The binder covers a largely helical face of a bacterial protein from the alkylhydroperoxidase AhpD family. The surface mixes leucines and aromatic rings with acidic and basic side chains, and has loops at its edge.

Target sequence: MTTHAPRTPWARVAPDALQAMLALEETAGGQLDPTLRELVRMRASGLNGCAYCLDLHAHDALAQGESLQRLVTVAAWEEARHLFTEREQAALALTDAVTRLGEYGVPDAVWDGAAAHFDEKELVRLLLAIVTINAWNRLGVATRLHVKERA

The starting design is a 69-residue helical minibinder: GLKEELEELKQKFEAFKDKFRYAIRMKEAESDDNEEDLEEIEELKNEYEIMYKEYKKLIKKAEKEVENQ

Backbone model:
């Protein structure tokens, strides 16, 4: 008997909720550069402890040509900044702040850093992409989505 | 102009691929491998392939129009 059995299959139980999540995804991460999007997804998933999401997005990123080095080090991106562009670093900083909302929300320095690399339309899409992956992460962790062993 | 329209079409294609990938992956994650679940997943994959091909045709056509401008 496993000690981490899946809970309710939320998407099957509430297919309208799945459709709402897919609609949000379409307007959010679907409009970002795929390389940046997967870095955001990997970082948020790591911070939220969503193993299912980590596995899924790491493999998607590798299939798109991302390096294993960048995927492994994104979890500690501040110690490996030279592996990420300034634009990517700004997005990762915003990802951290929005995912780990603290006493003062998103610090001005973090917001201003993102605004220096993303125009208003891009910044809204980035923000929505961060919110969206966080929502997927929380659903997956709460319902204990199973990470199937790969062959 | 035509270049902006092509870029918008490419963005819609990316959004479509991302959306369907999530939909298929969620159905697979919650599947218990019975015949009904597998048929539903296969139906989604077939729909994806049809729309994928249509997007590729539209993008190729739009790229030619930009080239000929």
């Amino acid at each position: 008997m496993t000690t981490h059995a899946p809970r309710t299959p939320w998407a099957r139980v509430a297919p309208d909720a799945l459709q709402a999540m897919l609609a949000l995804e379409e307007t959010a991460g679907g409009q970002l550069d795929p390389t940046l999007r997967e870095l955001v997804r990997m970082r948020a998933s790591g911070l939220n402890g969503c193993a299912y999401c980590l596995d899924l997005h790491a493999h998607d990123a590798l299939a798109q040509g991302e390096s294993l080095q960048r995927l492994v080090t994104v979890a500690a991106w501040e110690e490996a900044r030279h592996l990420f562009t300034e634009r990517e670093q700004a997005a990762l900083a915003l990802t951290d702040a929005v995912t780990r909302l603290g006493e003062y929300g998103v610090p001005d320095a973090v917001w201003d850093g993102a605004a220096a690399h993303f125009d208003e339309k891009e910044l809204v899409r980035l923000l929505l992409a961060i919110v969206t992956i966080n929502a997927w992460n929380r659903l997956g962790v709460a319902t204990r989505l199973h990470v199937k062993e790969r062959a | 102009g035509l270049k902006e329209e092509l870029e918008e079409l490419k963005q819609k294609f990316e959004a479509f691929k991302d959306k369907f990938r999530y939909a298929i992956r969620m159905k697979e994650a919650e599947s218990d491998d019975n015949e009904e679940d597998l048929e539903e997943i296969e139906e989604l994959k077939n729909e994806y392939e049809i729309m994928y091909k249509e997007y590729k045709k539209l993008i190729k056509k739009a790229e030619k129009e930009v080239e000929n401008q």

Nothing here has been tested at the bench, so the structures and the effects on binding are all computed. Each step makes replacements in the binder and is compared with the parent, the best design so far.

## Step 1: D18->S

Q: Does D18->S retain, exceed or fall short of the parent's binding?

A: It is predicted to exceed it. In the binder's first helix, D18 forms salt bridges with the target's R37 and R41, but also presses against the like-charged E25. Serine gives up the bridges and hydrogen-bonds to E25 and R41. A neutral hydroxyl probably suits this patch because it can serve both charges without repelling either. S18 is carried forward.

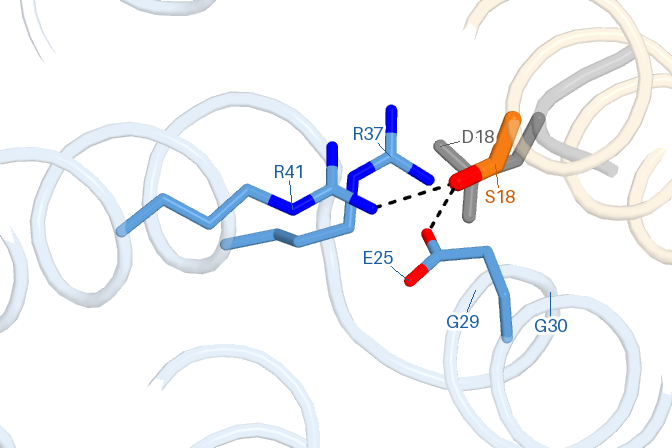
D18->S near the target's E25, R37 and R41, with the old side chain gray, the new one orange and target residues blue. Only one of the repeated predictions is pictured each time, with dashes for its possible hydrogen bonds; a bond that most other predictions lack is treated as absent in the text.

## Step 2: A15->F

Q: Is A15->F harmful or helpful to the complex?

A: Very harmful, in the prediction. The binder's A15, a turn earlier in the helix, rests against the target's E26. With phenylalanine, no reliable binding arrangement emerges. There are no new contacts to interpret, but the ring may simply be too large.

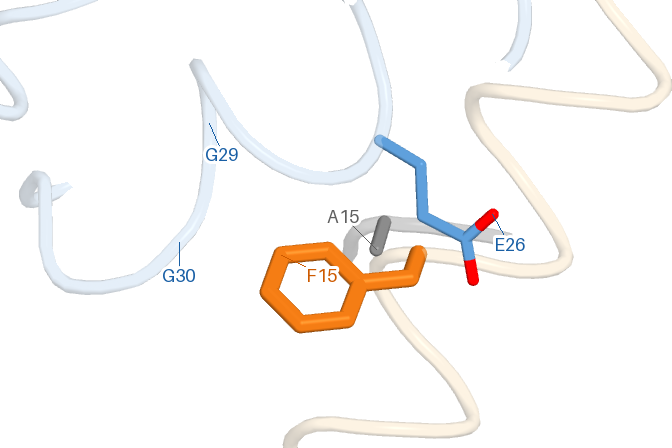
A15->F beside the target's E26, G29 and G30.

## Step 3: Q11->T/Y22->I

Q: Does Q11->T/Y22->I favor or disfavor binding?

A: It strongly disfavors predicted binding. The binder's Q11 lies against the target's G30, which threonine only grazes. The binder's Y22 nestles among the target's E25, L56, H57 and W136, hydrogen-bonding to H57. Isoleucine keeps E25 and W136 and adds L22, but leaves L56 and H57. The salt bridge from binder E14 to target R37 also goes. Neither replacement can be blamed on its own.

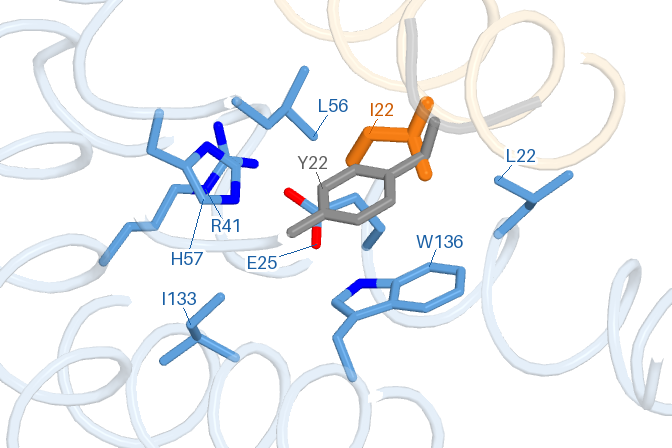
Y22->I among the target's L22, E25, L56, H57 and W136.

## Step 4: Q11->N

Q: Does Q11->N cost us anything?

A: No, predicted binding holds. The shorter amide still meets the target's G30 and also touches Q31. That brings no clear benefit, so the parent stays.

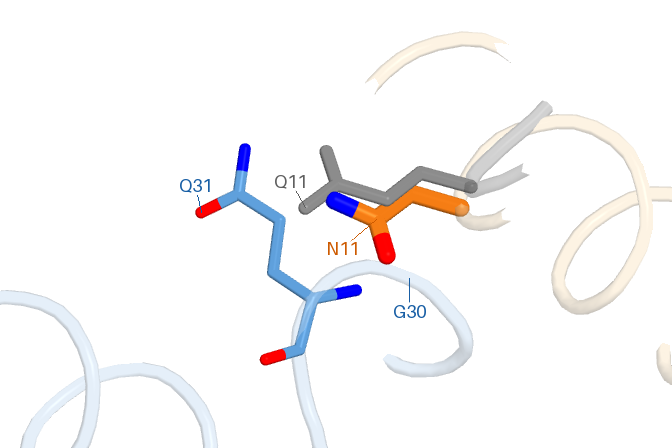
Q11->N next to the target's G30 and Q31.

## Step 5: Y22->M

Q: How does Y22->M measure up to the parent?

A: It comes out ahead in modelled binding. Methionine loses tyrosine's hold on the target's H57, hydrogen bond included, while keeping E25, L56 and W136. The contacts alone don't explain the gain, though a flexible, unbranched chain may settle into this largely hydrophobic site more easily than a rigid ring. M22 joins S18 in the parent.

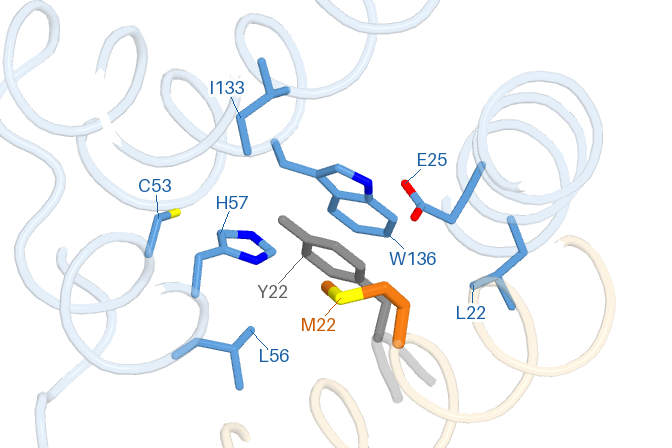
Y22->M among the target's E25, L56, H57 and W136.

## Step 6: M26->V

Q: Does M26->V help or harm the complex?

A: Neither; the prediction is roughly neutral. The binder's M26 reaches into a hydrophobic cluster of the target's W10, L18, W136 and L145. The shorter valine touches only W136, which suggests that filling the whole cluster is optional. The parent keeps methionine.

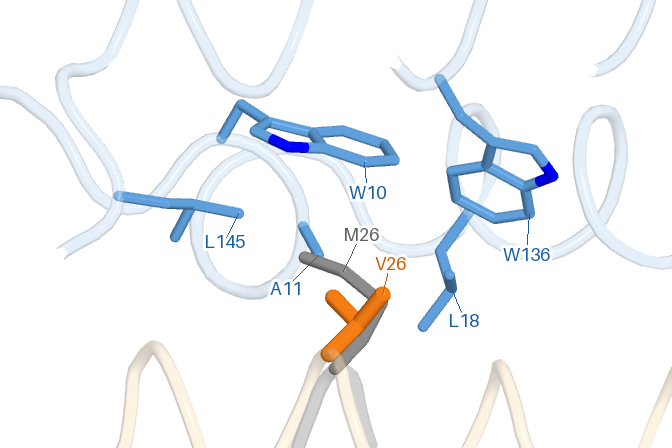
M26->V facing the target's W10, L18, W136 and L145.

## Step 7: K19->E

Q: Is binding favored or disfavored by K19->E?

A: Heavily disfavored, by the computation. The binder's K19 lies along the target's L22 and E26 and forms a salt bridge with the latter. With glutamate, the binder has no dependable placement. A likely cause is repulsion from the target's acidic E25 and E26.

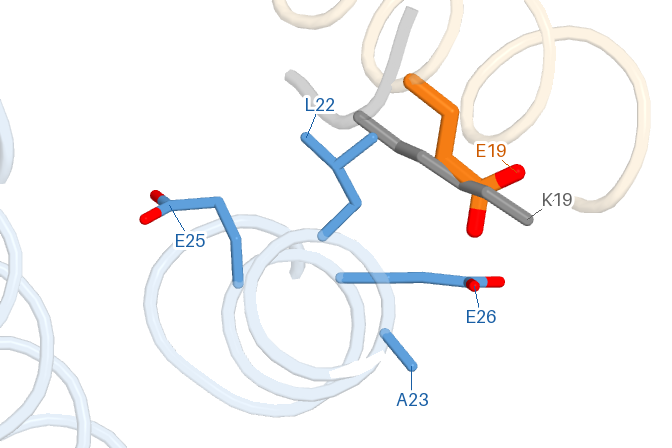
K19->E near the target's L22, E25 and E26.

## Step 8: R21->F

Q: Do we give up any binding with R21->F?

A: Yes, predicted binding drops. The binder's R21 only brushes the target's D60, whereas phenylalanine sits against both L56 and D60. Meanwhile, binder R25 loses its salt bridge to D60, and binder S18 and M26 lose packing against the target's E25 and L145, respectively. A nonpolar ring is a poor companion for a carboxylate and may also nudge the helix out of place.

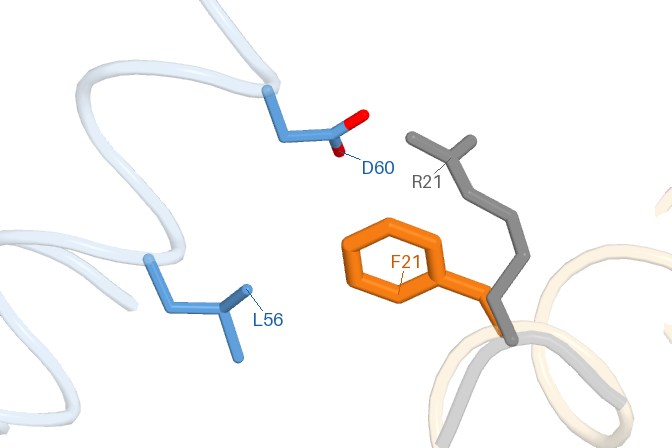
R21->F beside the target's L56 and D60.

## Step 9: A15->W

Q: Does A15->W match, beat or trail the parent?

A: It is predicted to trail far behind. Tryptophan meets the target's E26, as alanine does, but the binder shifts. Its M22 picks up the target's L22, while its Q11 leaves G30, its E14 loses the salt bridge to R37 and its S18 loses the hydrogen bond to E25. As with phenylalanine, bulk here seems to keep the helix from seating.

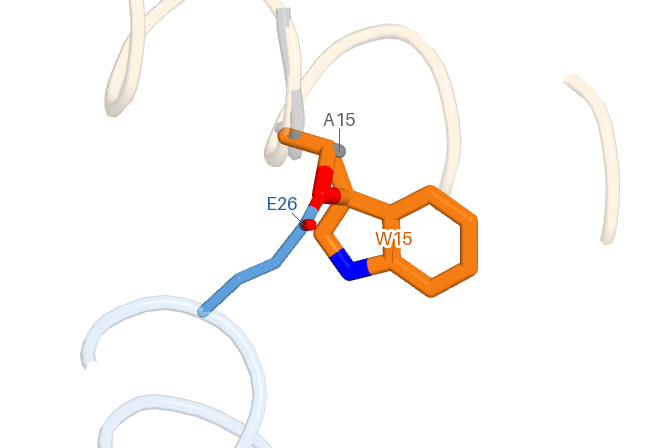
A15->W by the target's E26, with the old binder laid onto the new pose.

## Step 10: R25->K

Q: Is R25->K helpful or harmful?

A: Neither, as modelled. Lysine preserves the binder's backbone hydrogen bond to the target's Y52 and its packing against L56, but drops arginine's salt bridge with D60. That bridge looks dispensable. The parent is unchanged.

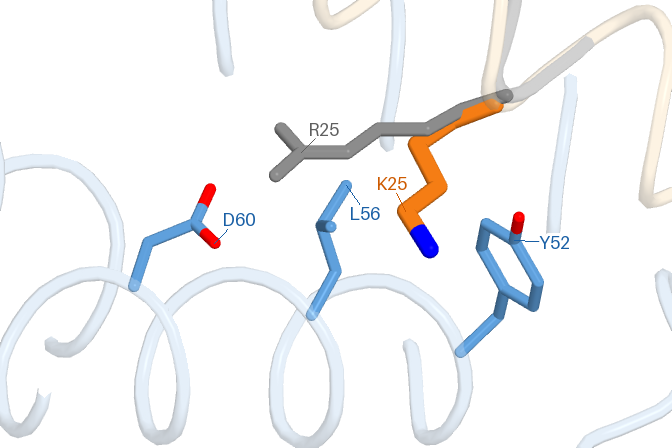
R25->K near the target's Y52, L56 and D60.

## Step 11: A15->G/R25->S

Q: Does A15->G/R25->S work for or against binding?

A: The prediction favors it. Where the binder's A15 rests on the target's E26, glycine just skims E26, G29 and G30, and binder Q11 eases off G30. Serine at binder position 25 gives up the bridge to the target's D60, keeps the L56 contact and the backbone bond to Y52, and adds a side-chain hydrogen bond to Y52. The extra room, the new bond or both could be responsible. Both replacements enter the parent.

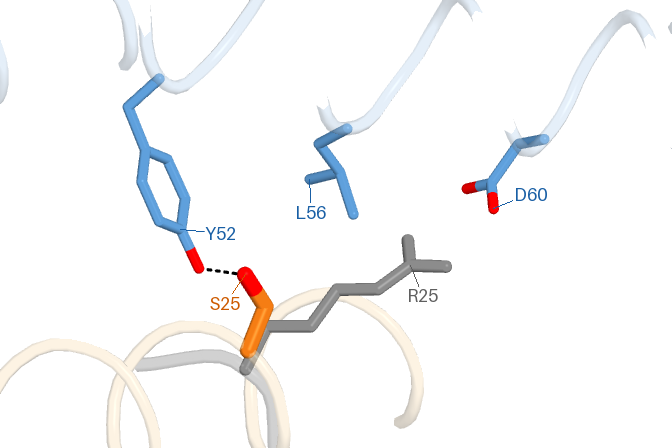
R25->S near the target's Y52, L56 and D60.

## Step 12: E65->A

Q: Is there a price for E65->A?

A: No, computed binding holds. Position 65 is in the binder's second helix, where neither glutamate nor alanine makes lasting contact with the target. The parent stays.

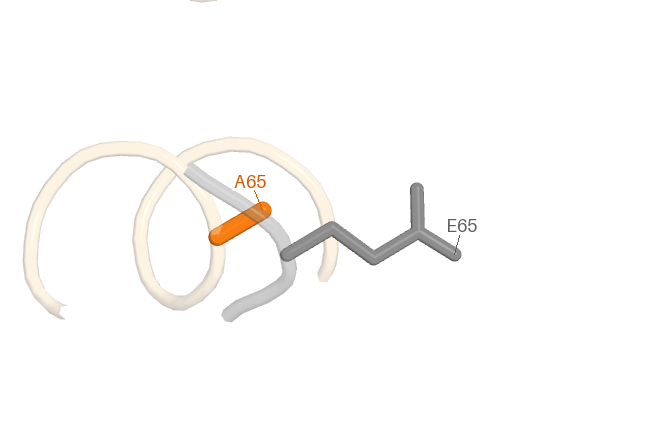
E65->A, with no target residue close enough to draw.

## Step 13: G15->D

Q: Does G15->D retain, exceed or fall short of the parent's binding?

A: It falls far short in the prediction. Aspartate presses on the target's E26 and hydrogen-bonds to the backbone of G30, where glycine hardly touches. Farther along, binder E28 loses its backbone hydrogen bond to the target's K148. Putting both bulk and negative charge beside E26 probably outweighs the new bond.

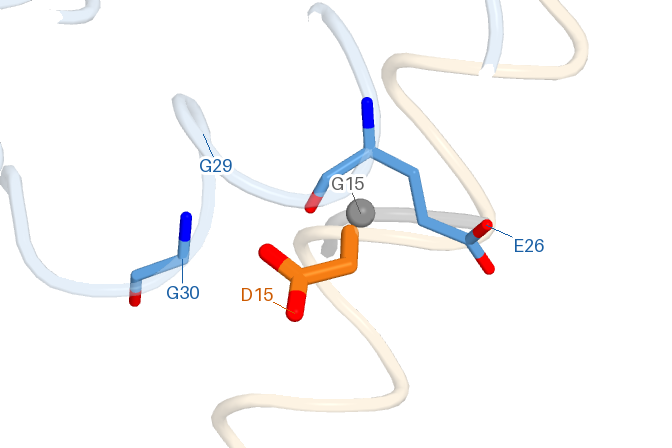
G15->D beside the target's E26, G29 and G30.

## Step 14: F16->M

Q: Does F16->M harm or help the complex?

A: Its predicted effect is about neutral. The binder's F16 is at the fringe of the interface, grazing the target's E26. Methionine makes fuller contact, but a nonpolar chain presumably gains little from an acidic neighbor. F16 stays.

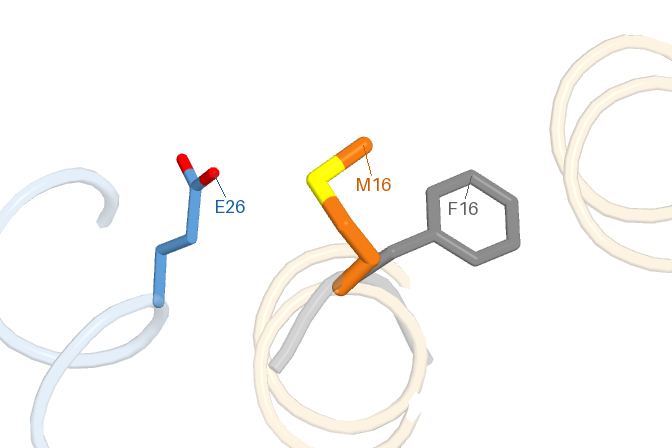
F16->M next to the target's E26.

## Step 15: K19->M

Q: Does K19->M favor or disfavor binding?

A: It does neither in the model. Methionine lies along the target's L22 and E26 much as lysine does, without the salt bridge. Set beside K19->E, this suggests that positive charge is optional here and negative charge is the hazard. The parent keeps lysine.

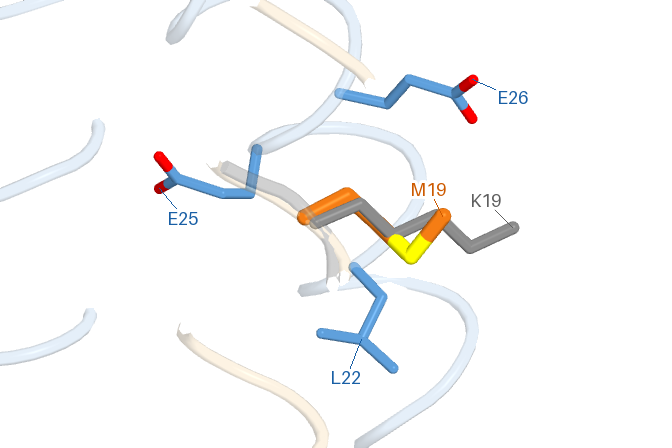
K19->M near the target's L22, E25 and E26.

## Step 16: Q11->G/M26->I

Q: Does Q11->G/M26->I cost any binding?

A: No, it is expected to hold. The binder's Q11 now only skims the target's G30 and R125, so glycine removes little. Isoleucine at binder position 26 keeps the target's W136 and trades W10, L18 and L145 for Y52. This fits the tolerance seen with valine, although the replacements could offset each other. Neither is kept.

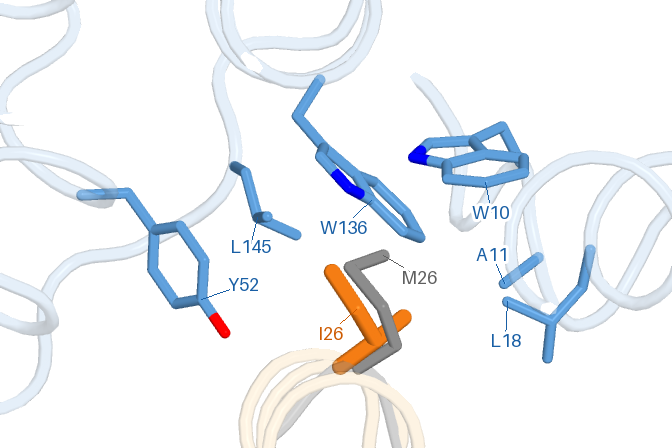
M26->I among the target's W10, L18, Y52, W136 and L145.

## Step 17: Q11->D

Q: Where does Q11->D stand against the parent?

A: About level in predicted binding. Aspartate turns a glancing contact into packing against the target's G30 and Q31, with a hydrogen bond to Q31. Such a bond at the rim may gain little over bonding to water. The parent stays.

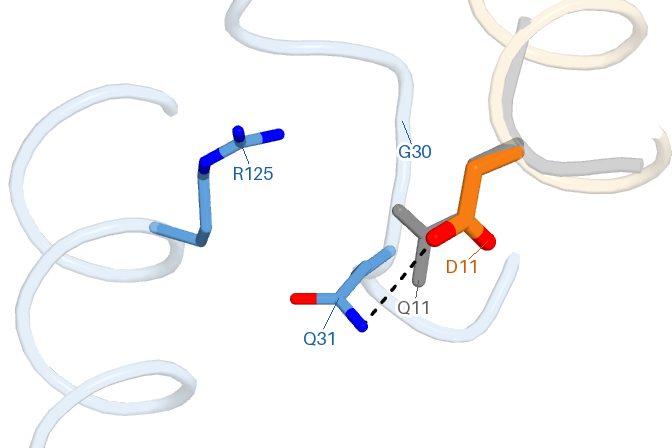
Q11->D near the target's G30, Q31 and R125.

## What this target wants

The best design is the parent from step 11, carrying A15->G/D18->S/Y22->M/R25->S. It is predicted to bind far better than the start, with a confidently modelled interface.

Final sequence: GLKEELEELKQKFEGFKSKFRMAISMKEAESDDNEEDLEEIEELKNEYEIMYKEYKKLIKKAEKEVENQ

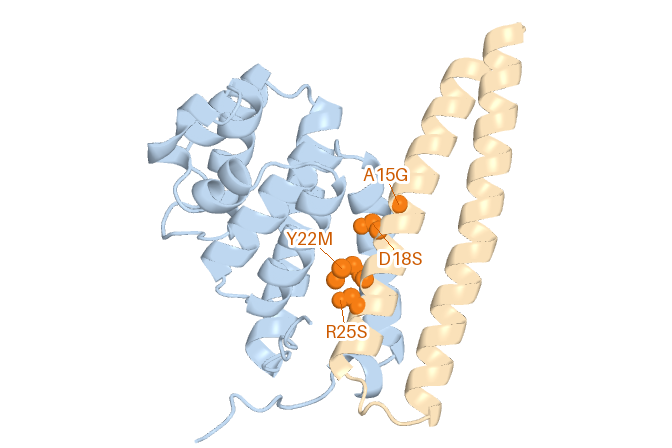
The whole final complex, with the target pale blue, the binder pale orange and side chains that differ from the start as orange spheres.

The binder's first helix carries most of the interface. The predictions favor a very small residue at position 15, a neutral hydroxyl at 18 between the target's E25 and R41, and a flexible hydrophobic chain at 22 against L56 and W136. Binder position 19 takes a long positive or neutral chain, and 26 accepts several hydrophobic shapes against the target's W136. Serine at binder position 25 bonds to the target's Y52, though its benefit is seen only together with glycine at 15. Binder position 11 is fairly permissive.

Around this core, the binder's E14 pairs with the target's R37, R21 with D60, and D32 and D37 with R12, while binder E30 hydrogen-bonds to the target backbone from W10 to R12. Of these binder residues, only R21 is varied, so the value of the others is untested.

The predictions argue against aromatic rings at binder positions 15 and 21, and against acids at 15 and 19, beside the target's E26. On this surface they favor a helix that can sit close without crowding or like charges, even at the expense of a salt bridge.